Side-chain changes in a minibinder against a mycobacterial YbaB/EbfC protein

The surface this binder covers is mostly helical, with a stretch of strand and a few loop residues. It belongs to a YbaB/EbfC family DNA-binding protein from Mycobacterium. All structures and effects described here come from computation, not experiment.

The target sequence is: MTDDDSADLVGLANLLDRVAGEARSEGGLVEVKVDSRGRVTDVWLDDRVSRVPADQLAEAIAEVCGAAFNDRLDRLAEVISDYDRTHGLANGVLDHLHAAVDRLR

The 74-residue minibinder starts as: SFEEEYGIPLTIYDKSKEGIEVFTIEEFLEWEKERNGSAEEVRKRFEAELEELKAKAREMWELIDALKHGRPLN

Folding the sequences together gives this model.
């Protein structure tokens, strides 16, 4: 029994380990990717950012980084929900996982 | 460990050019300083955001690691 339960949670963990995220600013001036470890790995800037004051650009980049991170969190929540539908999770585990994701938004 | 896996440097690209150009954080901040004459507040804002996201990434990583190894969830 414990081996089967352990294999079920390992399966979920492996699916979660594959989840990345991304986001773009309004107008597409900034795009950010977050990898499967939650790292901001790539930031792309459109040439039009040269028209933006530096403090506003820094804030825009920070906001899109946060949005890309939250996109990953949204996708993690979807994986957890799909896994529960197909394999079932113990009642306390499902709620705990969703709460953990929500807390990090 | 999380720190060892998380250590990959940030890469910044300029989309306006054909092909992809790679900027280090230092090169990006130098470019910003030339535009506005001040990179310190920009650097601080960006680094603060990255540190906040790193702390959150650690929490999620620890949760996933607990699932992998059958440890109690917190």
């Amino acid at each position: 029994m414990t081996d089967d339960d352990s294999a079920d949670l390992v399966g979920l963990a492996n699916l979660l380990d594959r989840v990345a995220g991304e986001a773009r600013s309004e107008g597409g001036l900034v795009e950010v990717k977050v990898d499967s470890r939650g790292r901001v790995t790539d930031v792309w800037l459109d040439d039009r950012v040269s028209r933006v004051p530096a403090d506003q650009l820094a804030e825009a980049i920070a906001e899109v980084c946060g949005a890309a991170f939250n996109d990953r969190l949204d996708r993690l929540a979807e994986v957890i929900s799909d896994y529960d539908r197909t394999h079932g999770l113990a009642n306390g585990v499902l709620d705990h996982l969703h709460a953990a994701v929500d807390r990090l938004r | 460990s999380f720190e060892e896996e998380y250590g990959i440097p940030l890469t910044i690209y300029d989309k306006s050019k054909e092909g992809i150009e790679v900027f280090t954080i230092e090169e990006f901040l130098e470019w910003e300083k030339e535009r506005n004459g001040s990179a310190e507040e920009v650097r601080k804002r960006f680094e603060a955001e990255l540190e906040e996201l790193k702390a959150k990434a650690r929490e999620m990583w620890e949760l996933i690691d607990a699932l992998k190894h059958g440890r109690p969830l917190n």

Each design is compared with the parent sequence, the best so far, and its changes carry forward only if it becomes the new parent.

Binder L67, in helix 3, rests against target L12 and L97. What does L67F do to binding? It greatly weakens predicted binding, and the binder can no longer be placed reliably. The rigid ring may be too large for the space leucine fills.

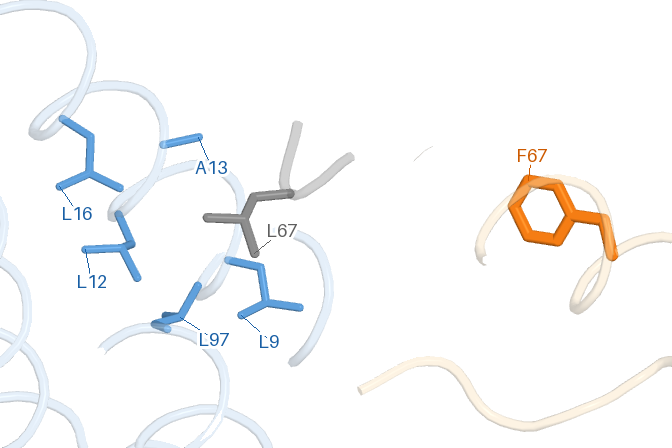
L67F laid onto the parent's pose near target L9, L12, A13, L16 and L97, with the old side chain gray, the new one orange and target residues blue. Only one of the repeated predictions is pictured each time, with dashes for its possible hydrogen bonds; the description keeps to bonds found in a majority of the models.

Binder I64, a turn earlier, touches target A13 and L16. Does I64R cost us anything? Yes, much of the predicted binding is lost, and no dependable complex emerges. Arginine probably brings a charge into a nonpolar contact.

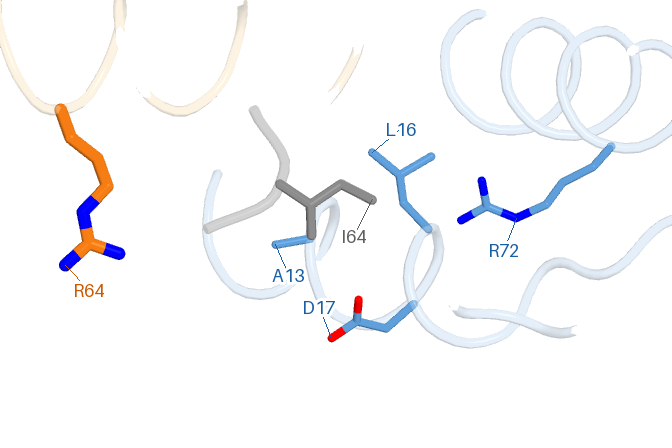
I64R laid onto the parent's pose near target A13, L16, D17 and R72.

Binder Y13, in strand 1, lies against target D42 and W44 and pairs its backbone with V43 and L45. Binder K56, in helix 3, touches target F69 and L104 and hydrogen-bonds to the latter's backbone, while binder loop residue L73 meets target H96. Do Y13V, K56V and L73T together help or harm? They harm predicted binding badly. The placement becomes uncertain, and no single change can be blamed.

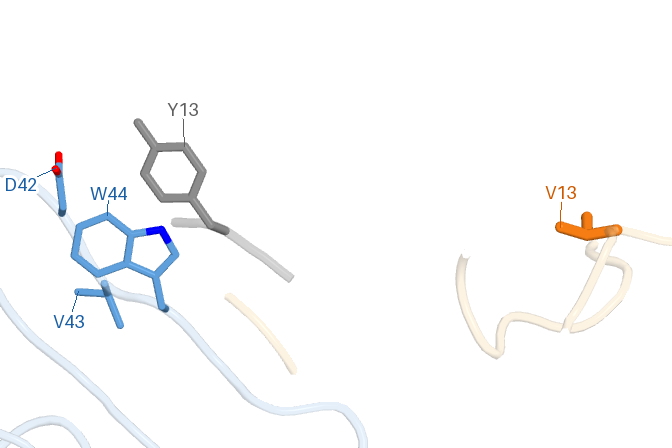
Y13V laid onto the parent's pose near target D42, V43 and W44.

Binder K15, in strand 1, forms a salt bridge with target E31, touches W44 and L45, and pairs with the L45 backbone. What is the effect of K15Y? Neutral, by prediction. Tyrosine keeps the W44 contact and backbone pairing, suggesting that the salt bridge is dispensable.

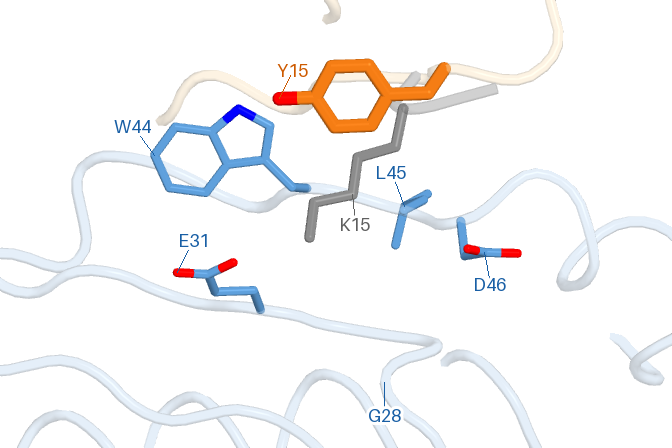
K15Y with target E31, W44, L45 and D46.

Binder L10, in the loop before strand 1, contacts target V40 and T41. Is the binder improved by L10F? It appears not; predicted binding hardly moves. Phenylalanine keeps T41 and loses V40, so its extra bulk seems to buy nothing.

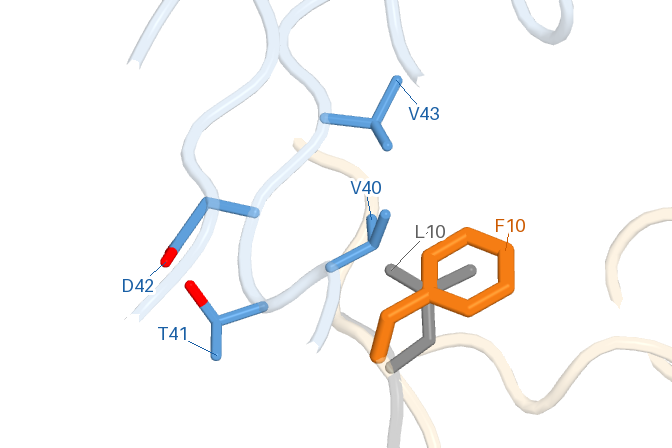
L10F with target V40, T41, D42 and V43.

Binder K56 lies against target F69 and L104 and bonds to the L104 backbone. What does K56W alone do to binding? It sharply weakens predicted binding, leaving no trustworthy arrangement of the chains. Lysine's slender stem and polar tip probably suit this spot in a way a broad ring cannot.

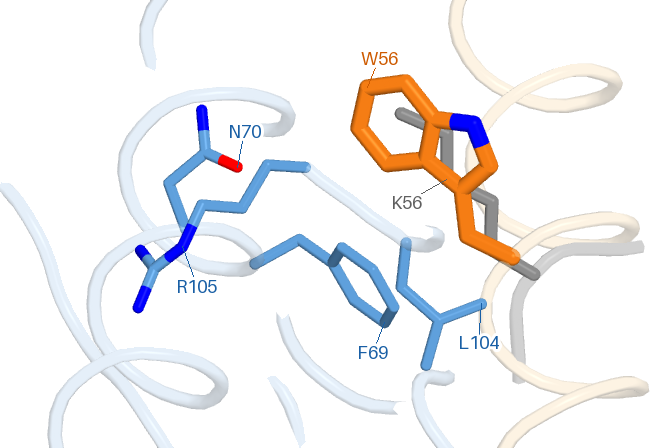
K56W with target F69, N70, L104 and R105.

Binder Y13 covers target D42 and W44 along the paired strands. Does Y13Q cost us anything? No, predicted binding holds. Glutamine retains W44 and the L45 backbone bond, though it loses D42 and the V43 bond. An aromatic ring seems unnecessary here.

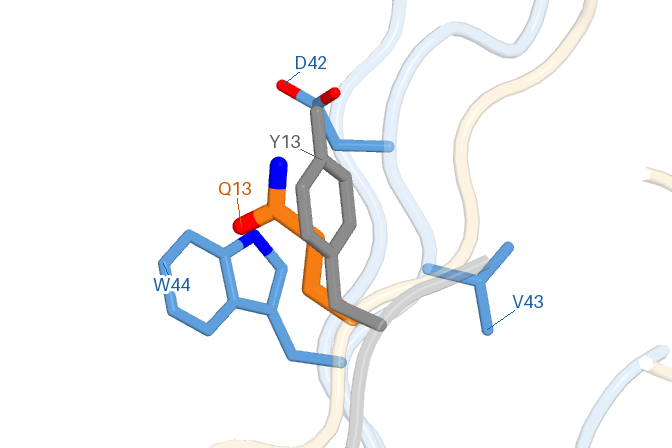
Y13Q with target D42, V43 and W44.

Binder L63, in helix 3, leans on target L97. Does L63W help or harm? It harms predicted binding severely. Tryptophan reaches target L16 and A100 as well as L97, so the contacts do not explain the loss. Crowding is possible, since touching more residues need not mean fitting better.

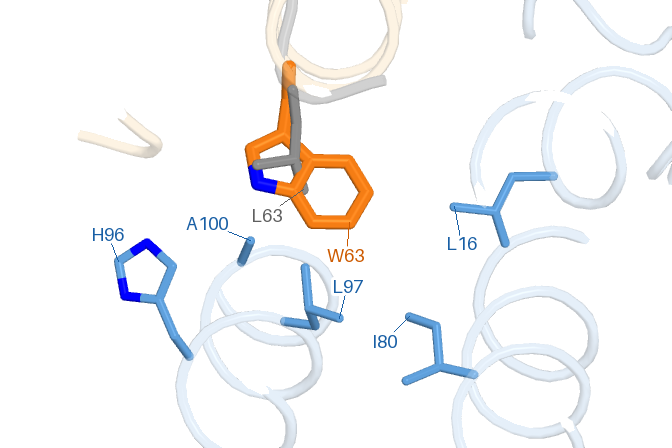
L63W with target L16, I80, H96, L97 and A100.

Binder E5 in helix 1 and R45 in helix 3 form salt bridges with target R37 and E59 respectively, and binder F46 touches target I61. What is the effect of E5Y, R45S and F46A? Strongly negative, by prediction, with no reliable placement. Removing both charge pairs and a large nonpolar side chain plausibly explains this, but their shares cannot be separated.

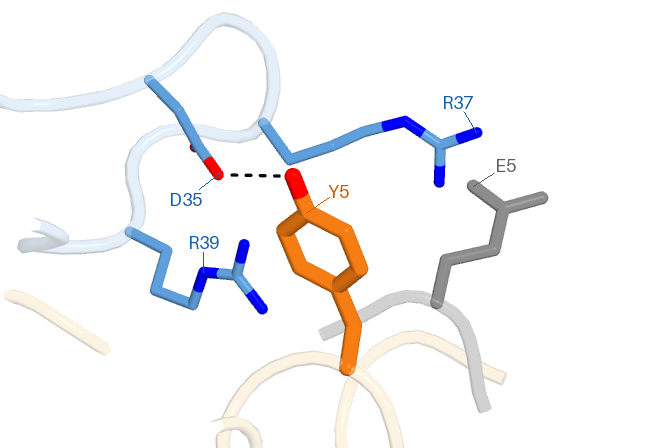
E5Y with target D35, R37 and R39.

Binder loop residue I8 touches target R39, while binder Y13 and K15 flank target W44. Is the binder improved by I8V, Y13R and K15S? It appears not; computed binding stays level. Valine keeps R39, arginine forms a salt bridge with target D42, and serine loses the bridge to target E31 but bonds to the target's L45 backbone. The strand pairing survives, which may be what matters most.

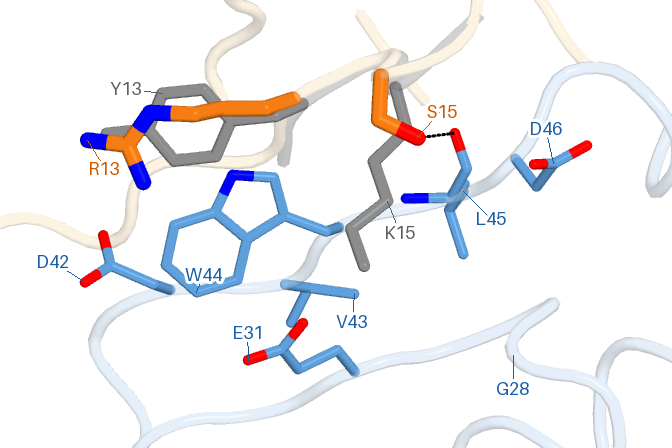
Y13R and K15S with target E31, D42, V43, W44 and L45.

Binder V42, in helix 3, sits against target A54 and A58. What does V42I do to binding? Nothing notable; predicted binding holds steady. Isoleucine meets the same alanines, and its added carbon apparently contributes little. The starting design is still the parent sequence.

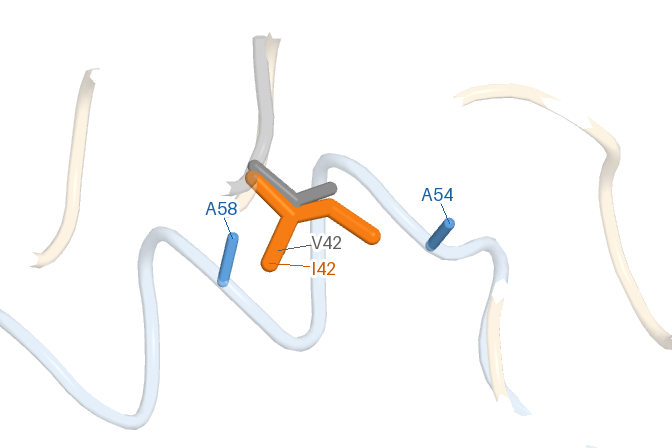
V42I with target A54 and A58.

Binder L10 contacts target V40 and T41. In the binder's helix 3, E41 has no steady partner and E49 touches target A62. Do L10P, E41R and E49K cost us anything? No, they gain predicted binding, and this design becomes the parent sequence. Proline and lysine keep the earlier contacts, while arginine forms a salt bridge with target D55. Positive charge may suit the acidic surface around target D55 and E59, and proline may stiffen the loop, but no change is tested alone.

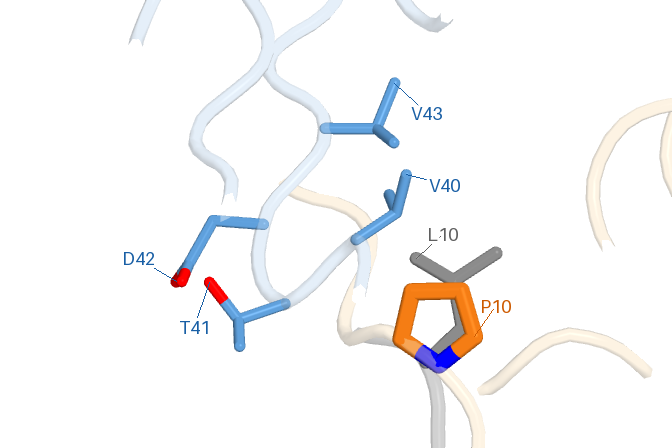
L10P with target V40, T41, D42 and V43.

Binder E32, in helix 2, only grazes target A54 and L57. Does E32F help or harm? It helps predicted binding greatly and joins the parent sequence. Phenylalanine settles onto both residues, probably covering a nonpolar patch that a carboxylate suits poorly. Elsewhere, binder I12 gains contact with target V43.

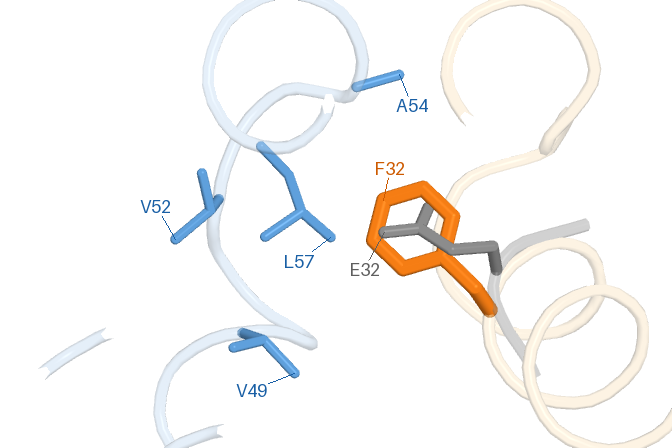
E32F with target V49, V52, A54 and L57.

Binder E5 pairs with target R37, and binder I12, in strand 1, touches target V43 and L45. Binder K15 now meets target W44 and the backbones of L45 and D47. What is the effect of E5D, I12V and K15A? Negative, by prediction. The salt bridge and backbone bonds persist, but valine loses V43 and alanine loses W44. Thinner packing along the strand is a likely cause, though the individual effects are unknown.

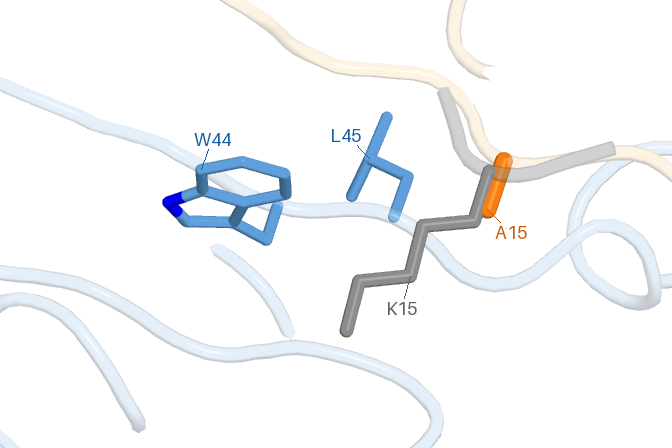
K15A with target W44 and L45.

Binder D14, in strand 1, only brushes target L45, D46, D47 and V49. Is the binder improved by D14V? It appears so; predicted binding rises, and the change is kept. Valine rests against target D47, and binder F32 and R35 gain packing against target S50. Removing a negative charge beside the target's aspartates may relieve repulsion, and valine also favors strand geometry.

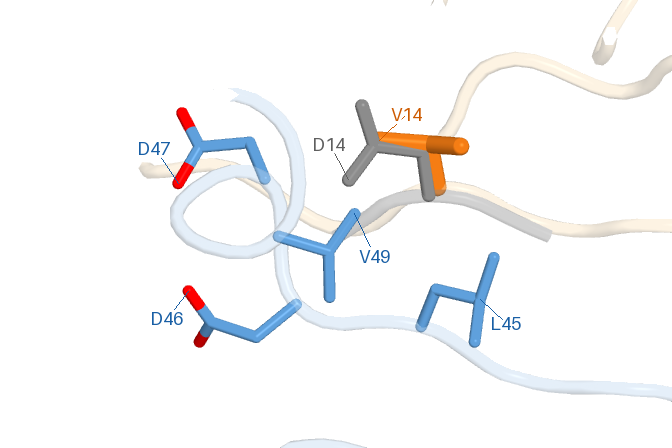
D14V with target L45, D46, D47 and V49.

Binder Y13 lies on target D42 and W44, binder R41 pairs with target D55, and binder K49 touches target A62. What do Y13W, R41Y and K49I do to binding? Nothing notable is predicted, so the parent sequence stays. Tryptophan adds a hydrogen bond to D42, and tyrosine trades the salt bridge for contact with target A58 and a hydrogen bond to E59. Isoleucine reaches target C65 as binder F46 loses it. Gains and losses may cancel.

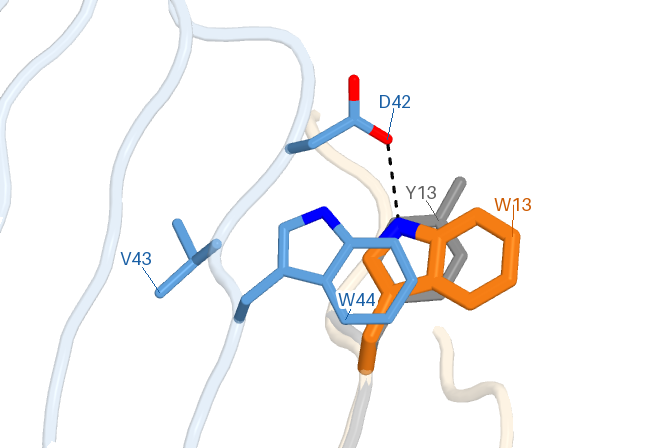
Y13W with target D42, V43 and W44.

The best design carries L10P, D14V, E32F, E41R and E49K, and is predicted to bind far better than the start. Its sequence is: SFEEEYGIPPTIYVKSKEGIEVFTIEEFLEWFKERNGSAERVRKRFEAKLEELKAKAREMWELIDALKHGRPLN

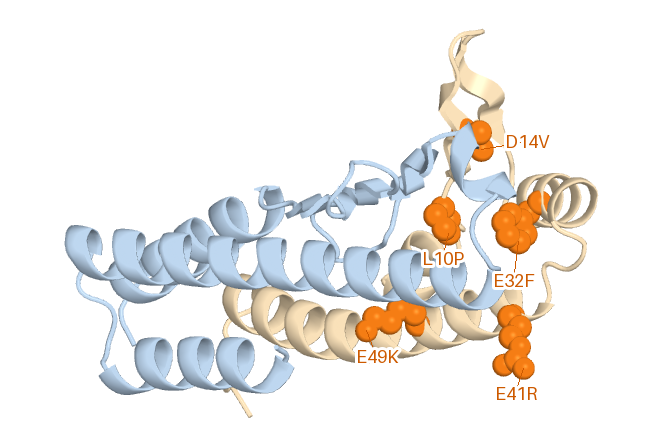
The whole final complex, with the target pale blue, the binder pale orange and side chains that differ from the start as orange spheres.

The predictions favor a binder whose strand, at positions 11 to 15, pairs with the target backbone from T41 to D47. Binder positions 13 and 15 accept varied side chains, while position 14 does better with valine than with aspartate. They also favor a large nonpolar side chain, phenylalanine, at binder position 32 over target A54 and L57. Binder P10, R41 and K49 are favored as a group, with the arginine facing target D55. Binder E5, R45 and F46 are likewise best kept together, opposite target R37, E59 and I61.

Farther along helix 3, the predictions favor lysine at binder position 56, against target F69 and L104, and aliphatic side chains at 63, 64 and 67, near the nonpolar surface around target A13, L16 and L97. They disfavor bulky rings at binder positions 56, 63 and 67, arginine at 64, and shortening the side chains at 5, 12 and 15 together.